# Fitting a helical minibinder to the C-terminal region of TonB

The site on this Bacteroidota TonB protein posed a problem of mixed chemistry. A binder had to cover a hydrophobic patch of valines and phenylalanines, where a helix met a strand, while finding partners for the amides and positively charged side chains around it.

Target sequence: MKKLALVLFVLASTVSFAQEGVSMKRTTTLTISEVPPTWPGCDGSINQKNNCFRQKLANHVVRGFKFPAGHKSGTRVVVDMIINTKGRPEIKGMEGGSKELQAEIKRKIMSMPDVKPGHSGGTPEVRKYKLPFTF

Starting design, a 93-residue minibinder: SIEELIAEREKYSKILMDNQNAFSDAKSPEEKLAIAKEMAGNVKVAKSLLAAMRKYLKENGGSGDEFDELRAAAGFLEDFLEEAEELIAEAQQ

This is the structural model for those sequences.
Amino acid sequence: MKKLALVLFVLASTVSFAQEGVSMKRTTTLTISEVPPTWPGCDGSINQKNNCFRQKLANHVVRGFKFPAGHKSGTRVVVDMIINTKGRPEIKGMEGGSKELQAEIKRKIMSMPDVKPGHSGGTPEVRKYKLPFTF
Amino acid sequence: SIEELIAEREKYSKILMDNQNAFSDAKSPEEKLAIAKEMAGNVKVAKSLLAAMRKYLKENGGSGDEFDELRAAAGFLEDFLEEAEELIAEAQQ
């Protein structure tokens, strides 16, 4: 029996994955004229830029992350955020976790570098994200 | 070491991202299935990495501030692995 198949931390991750599936439906706002928000160093097609953005954001949140005292492993937090027309994040809400955990997540997200804002038809456009995290 | 585990996690995140990009660019079910087979191999390695990260945390007490980055990295790797498995399952339809 492979220990990987029995990792207890997976339970919270499965719900996070369901939230990622919802995110995939949200790409339906993309057209051939749409450009998604682009993290510095990301390149390629729309899908490549979107995947790179998510990876860069995750790496950014990981670096220097500090769990609050008494944190319970496997805690799921869903962050509703946007990238505004200036390429800056704005957090619209968070579900799950303690207020202290949410504050640390907010600290990390709000310290991300400026990104190239998304636009449609040449006009800068706000882009919405639903980000499921497991901590 | 913690530094090595975090670096390996970043490496496999990129590998899986490249697999997902190739999957998205595939033009036939046969190409998607071939890419899914490669992705499945990478998922197995990344799952072993996740297990190693969590074993390290458990063996070293895992609750100190110096382990926070590794703990967060493990959670994110797990989320990315589950998405990759979803794409693999899609290719088998």

All structures and effects on binding described here were computed, and none was measured. The binder's first helix faced the polar residues of the target helix, and its third lay across the hydrophobic patch. Each candidate was made from the best design so far, called the reference, and compared with it.

1. The first candidate combined Q20L, N21Q and R54T. Binder Asn21, in helix 1, had rested against target Gln48 and hydrogen-bonded to Asn51, while binder Gln20 and Arg54 had no lasting contacts. The changes were expected to lower affinity and were dropped. No reliable complex emerged, and the loss could not be assigned to any one change.

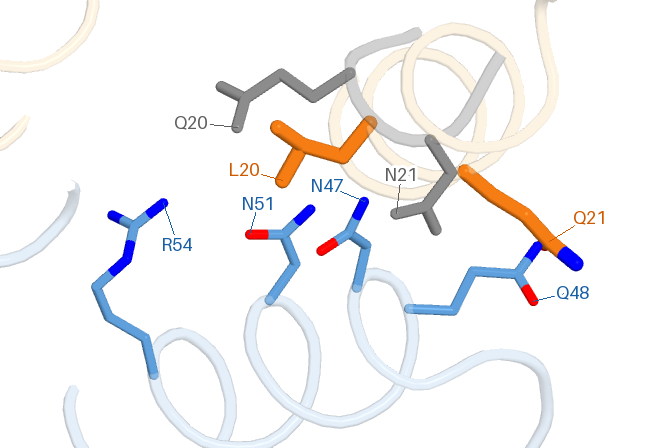
N21Q and Q20L overlaid on the reference pose near target Asn47, Gln48, Asn51 and Arg54, with old side chains gray, new ones orange and target residues blue. In every panel, a dashed line is a polar contact in that particular model; a bond that most other predictions lack is treated as absent in the text.

2. Next came E10D, F76M and E78D. Binder Phe76, in helix 3, had nestled among target Ala58, Val61, Val62, Phe133 and Phe135. Binder Glu10 had only grazed the target, and Glu78 had no regular partner. The predicted effect was weaker binding, with no dependable placement. Methionine may have filled the patch less well than an aromatic ring, though it was not tested alone.

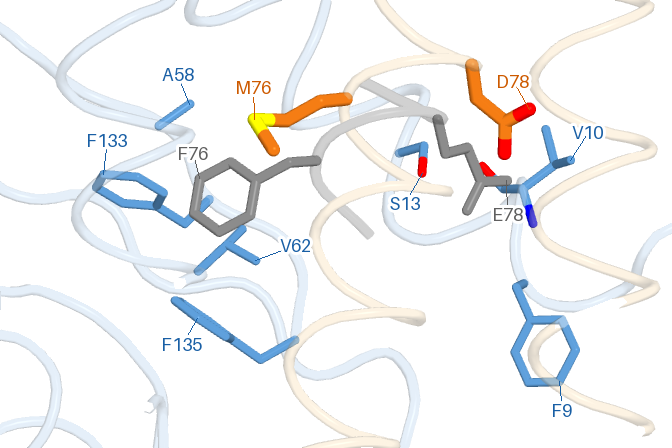
F76M and E78D overlaid on the reference pose, with target Ala58, Val62, Phe133 and Phe135.

3. This candidate carried D25N, A72W and E82Q. Binder Ala72 had fitted against target Val62, Phe65 and Phe67, binder Asp25 had brushed target Ser45 and Gln48, and binder Glu82 had no stable contact. With these changes, modelled affinity was lower and the binding geometry uncertain. Tryptophan plausibly overfilled alanine's space, although the other changes could have contributed.

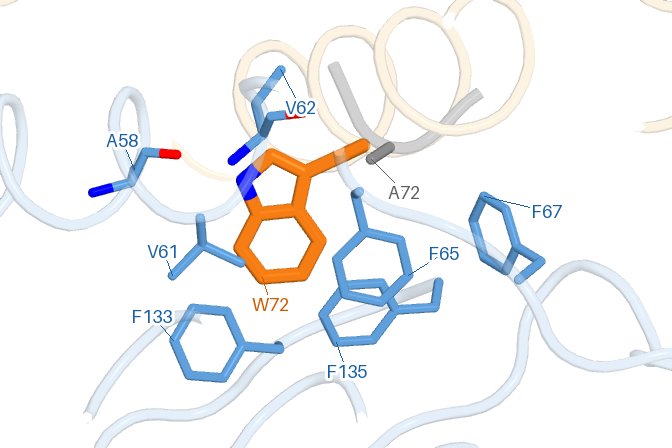
A72W overlaid on the reference pose near target Val62, Phe65 and Phe67.

4. R9P replaced a helix 1 arginine that had hydrogen-bonded to target Asn59. The variant behaved as a poorer binder in the model and found no convincing position. Proline cannot donate that bond and tends to disrupt helices, either of which could explain the loss.

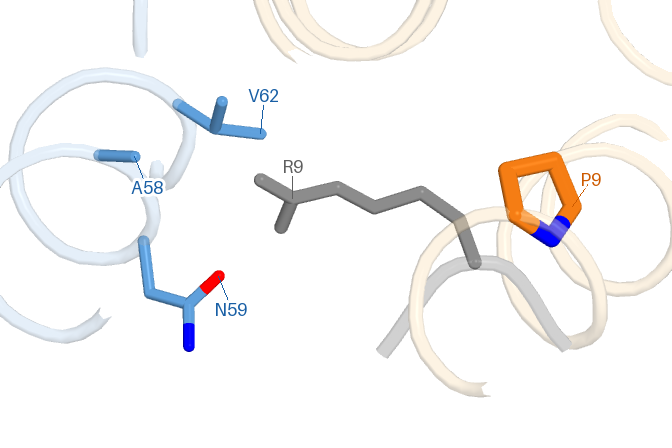
R9P beside target Ala58, Asn59 and Val62.

5. R54A shortened the binder's Arg54, a helix 2 residue with no sustained target contact. The change was expected to lower affinity, and the complex could not be modelled reliably. The contacts offered no explanation.

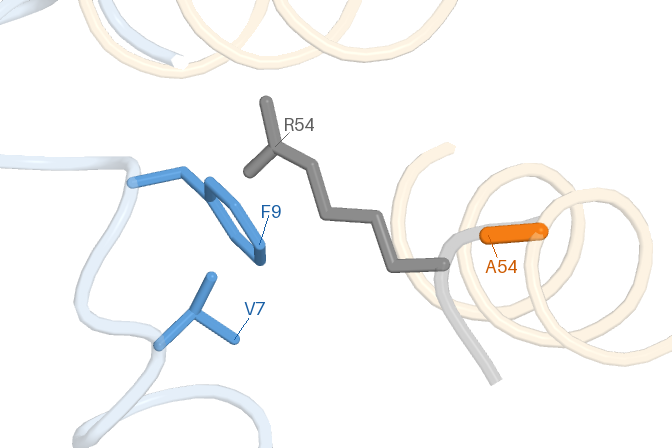
R54A overlaid on the reference pose, with target Val7 and Phe9.

6. R54E reversed the charge at the same noncontacting binder position. Predicted binding decreased, again without a trustworthy pose. Since neutral and acidic replacements both fared poorly, the arginine may have supported the binder's own structure.

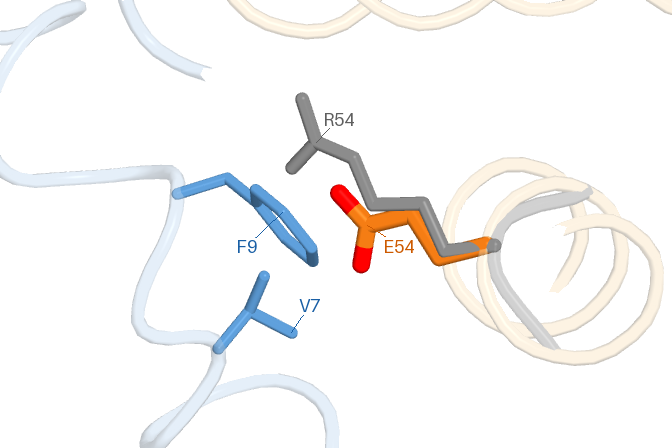
R54E overlaid on the reference pose, with target Val7 and Phe9.

7. S48F put an aromatic ring in place of binder Ser48, another helix 2 residue without a regular target partner. With it in the sequence, computed affinity was about unchanged. The placement was too uncertain to reveal any new contact, and the change was not kept.

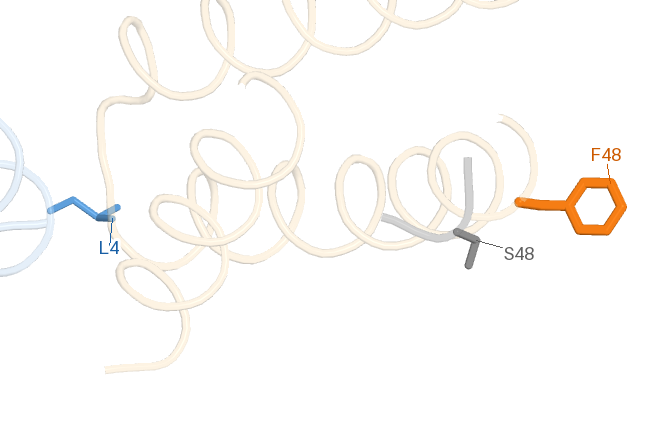
S48F with target Leu4.

8. R71H altered a helix 3 residue that had leaned on target Phe67. The variant was predicted to bind about as well as the reference, which remained the starting design. The pose shifted, but histidine still touched Phe67, suggesting that either side chain could supply this packing.

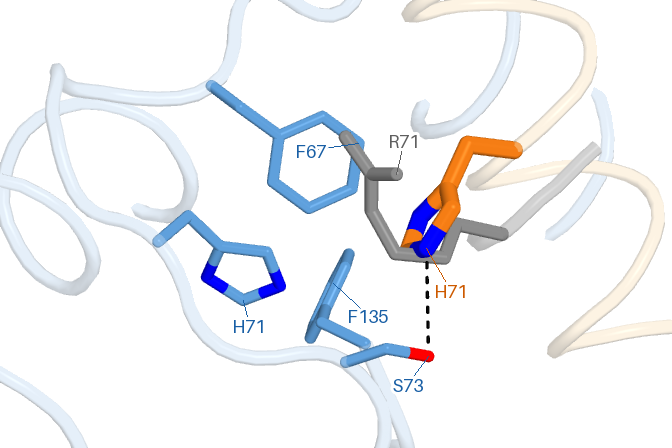
Binder change R71H near target Phe67, His71, Ser73 and Phe135.

9. D68W replaced binder Asp68, which had lain against target Lys66 and Phe67 and hydrogen-bonded to the latter's backbone. The change was expected to weaken binding, and no clear arrangement emerged. Tryptophan probably added awkward bulk while removing a hydrogen bond acceptor.

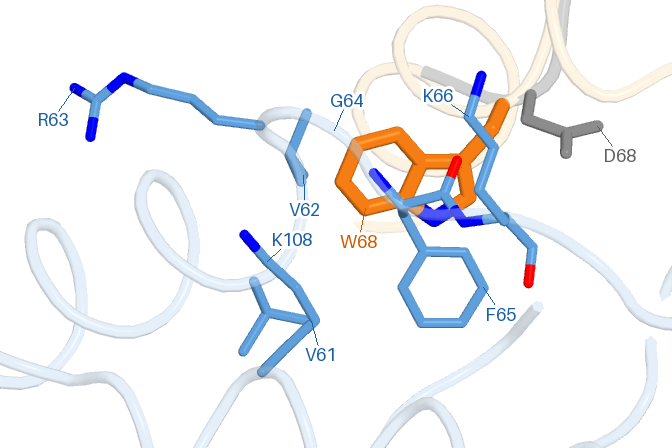
D68W overlaid on the reference pose near target Gly64, Phe65 and Lys66.

10. R9S put a short polar side chain where binder Arg9 had reached target Asn59. The computed effect was a decrease in binding, with the pose unresolved. Serine was probably too short to keep a hydrogen bond that may have helped in the context of the starting design.

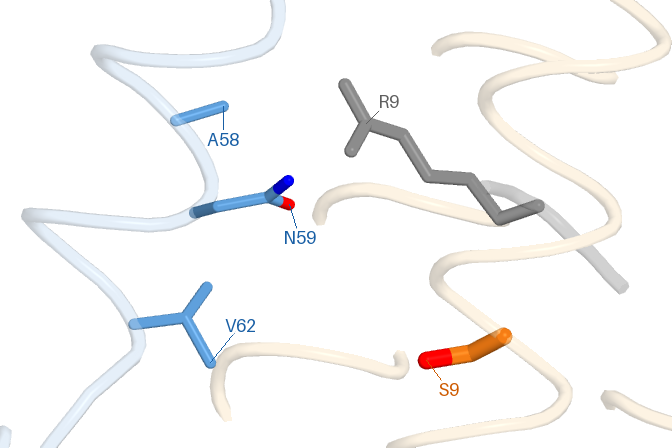
R9S beside target Ala58, Asn59 and Val62.

11. N21S shortened the binder residue that had touched target Gln48 and hydrogen-bonded to Asn51. With serine in place, predicted affinity was far higher, and this candidate became the reference. Ser21 kept both interactions. Binder Asp25 gained a hydrogen bond to target Ser45, while the backbone of binder Ser13 lost one to target Gln55. The smaller side chain may have let this end of helix 1 settle more snugly without sacrificing its polar contact.

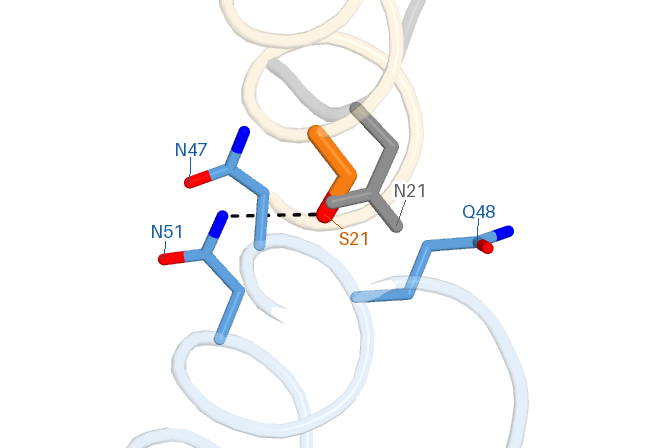
N21S among target Asn47, Gln48 and Asn51.

12. I6L, S21N and F76M altered the binder's noncontacting Ile6, restored asparagine opposite target Gln48 and Asn51, and replaced the ring on the hydrophobic patch. The variant was modelled as a weaker binder and was set aside. Met76 touched the same residues as Phe76, and Asn21 still bonded to target Asn51. The binder regained the Ser13 bond and added a salt bridge from Asp79 to target Arg76, but lost the Asp25 bond and a bridge from Glu10 to target Arg63. Undoing N21S probably contributed, though its share could not be separated.

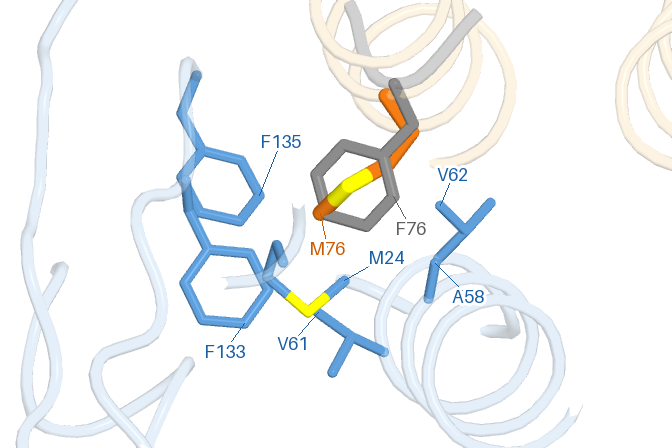
F76M among target Ala58, Val61, Val62, Phe133 and Phe135.

13. E82D trimmed one methylene from binder Glu82, a helix 3 residue with no persistent target contact. The change was expected to lower affinity and was dropped. Aspartate found no partner either, so the contacts did not explain the result. Its weaker preference for helices was one possible cause.

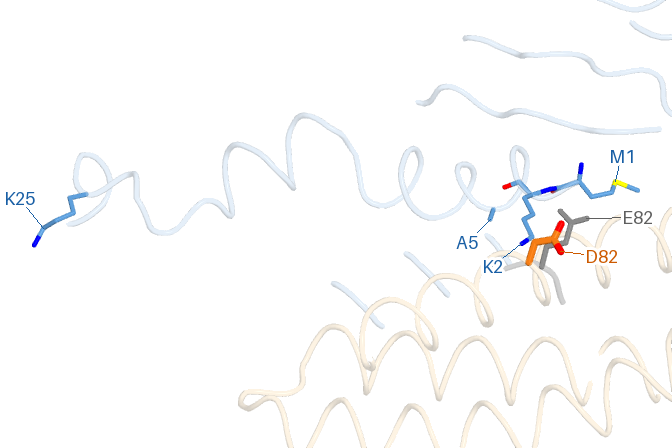
E82D with target Met1, Lys2, Ala5 and Lys25.

14. Q20N shortened binder Gln20, which in this reference only skimmed target Asn51 and Arg54. Predicted binding increased, and the change joined N21S in a new reference. Asn20 both lay against Asn51 and hydrogen-bonded to it. Turning a glancing contact into a firm one probably accounted for the gain.

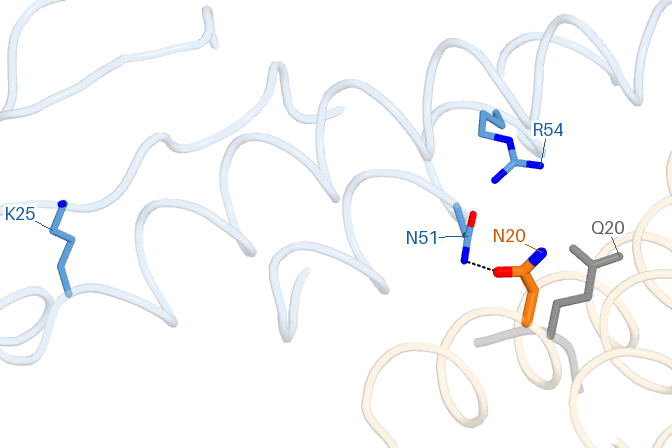
Q20N with target Lys25, Asn51 and Arg54.

15. E86K reversed the charge of binder Glu86, which sat in helix 3 without a stable target partner. With lysine there, computed affinity was lower, and the reference stood. Lys86 made no lasting contact, and a salt bridge between binder Asp65 and target Lys66 disappeared. Added positive charge may have been unwelcome near a target rich in lysine and arginine.

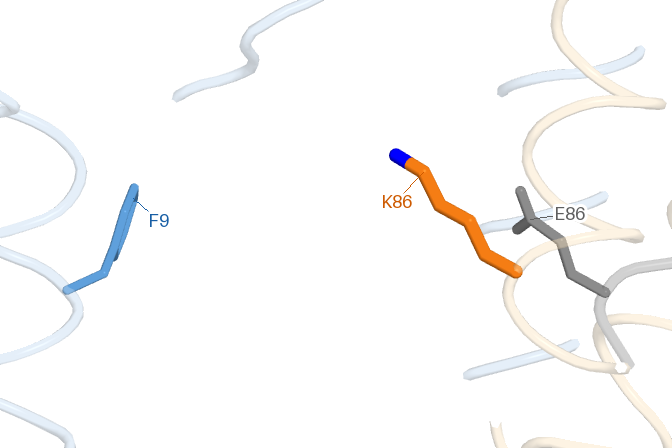
E86K with target Phe9.

16. F80Y added a hydroxyl to binder Phe80, which had rested on target Gln55 and Ala58. The variant behaved as a weaker binder in the prediction and was not kept. Tyr80 only brushed target Arg54, Gln55 and Ala58. The binder also lost the Asp65 salt bridge and a hydrogen bond from Glu69 to the backbone of target Gly64. Accommodating the hydroxyl may have nudged helix 3 out of place.

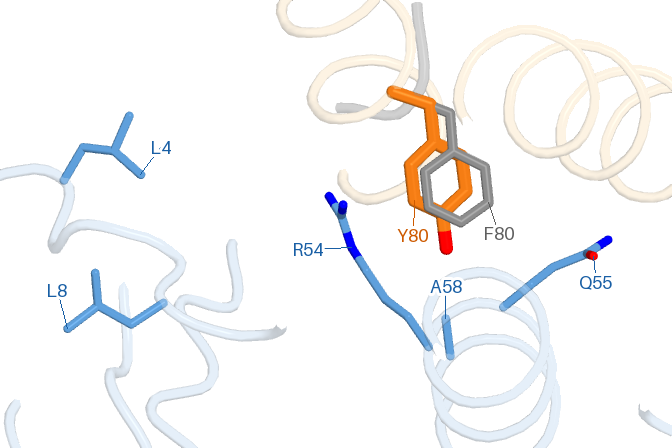
F80Y near target Arg54, Gln55 and Ala58.

17. R9N, N20Y and E86Q came together. Binder Arg9 and Asn20 had hydrogen-bonded to target Asn59 and Asn51 respectively, while binder Glu86 had no regular contact. The combination was expected to raise affinity and became the reference. Tyr20 gave up the hydrogen bond but spread across target Asn51 and Arg54, whereas Asn9 and Gln86 had no steady partners. The backbone of binder Glu10 gained a bond to target Gln55, binder Glu69 gained packing against target Gly64, and the Asp65 salt bridge was lost. Tyrosine's broad face may have helped offset the lost bonds, but no single change could be credited.

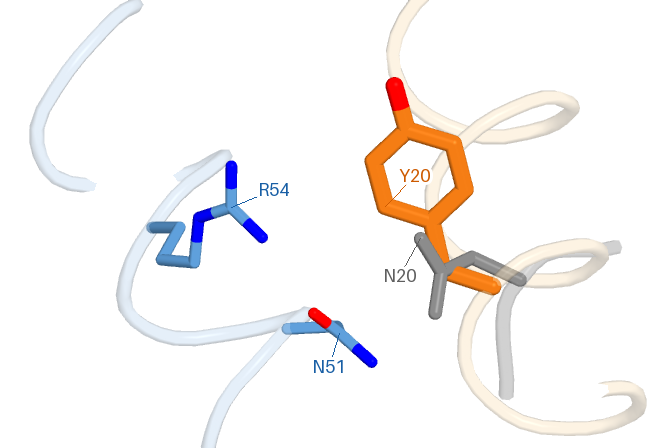
N20Y beside target Asn51 and Arg54.

18. This candidate combined S21N, D68N and F76L. Binder Ser21 had hydrogen-bonded to target Asn51 and the backbone of Asn47, binder Asp68 had held the backbone of target Phe67, and binder Phe76 had covered the hydrophobic patch. With all three replaced, predicted affinity was far lower, and no credible complex formed. Disturbing several anchors at once probably explained the size of the loss, though their separate costs were unknown.

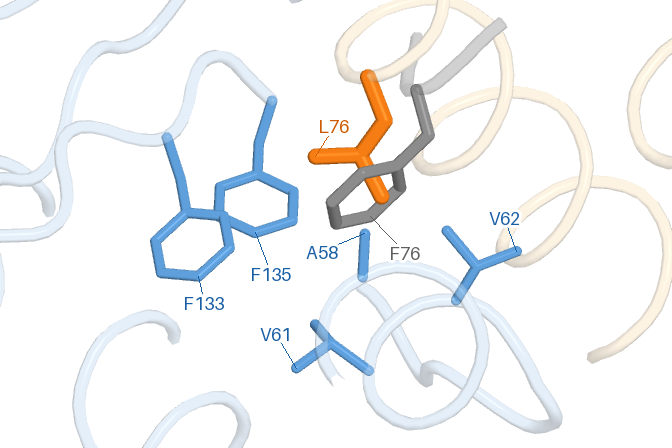
F76L among target Ala58, Val61, Val62, Phe133 and Phe135.

The best design overall was candidate 17, predicted to bind far better than the starting design and modelled in a well-defined complex. Its net changes were R9N, Q20Y, N21S and E86Q.

Final sequence: SIEELIAENEKYSKILMDNYSAFSDAKSPEEKLAIAKEMAGNVKVAKSLLAAMRKYLKENGGSGDEFDELRAAAGFLEDFLEEAEQLIAEAQQ

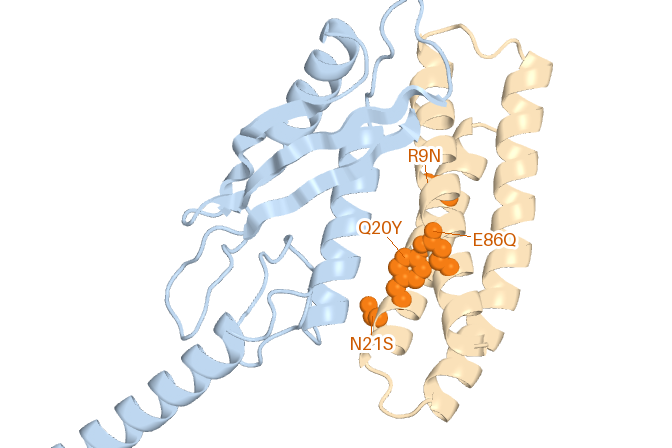
The whole final complex, with the target pale blue, the binder pale orange and side chains that differ from the start as orange spheres.

On the binder's first helix, the predictions favored a small hydrogen-bonding residue at position 21, facing target Asn47, Gln48 and Asn51. Serine there gave the largest predicted gain of any single change. At position 20 they favored a side chain that engaged target Asn51, either asparagine or, alongside other changes, tyrosine. Binder Met17 and Ser24 added packing, and Asp25 hydrogen-bonded to target Ser45 and Asn47.

On the third helix, the favored designs kept Phe76 on the hydrophobic patch, small alanines at 72 and 73 against target Val62, and phenylalanine rather than tyrosine at 80. Acidic residues framed this core: binder Asp68 and Glu69 bonded to the backbone of the target loop, and Glu83 paired with target Arg54. Position 71 accepted arginine or histidine against target Phe67.

The predictions argued against tryptophan at binder position 68 and, less certainly because other changes came with them, against tryptophan at 72 or nonaromatic residues at 76. Proline and serine at position 9 were disfavored, although the best design managed without the arginine. Replacing binder Arg54, shortening Glu82 or placing lysine at 86 also lowered predicted affinity, so a position without target contacts was not necessarily free to vary.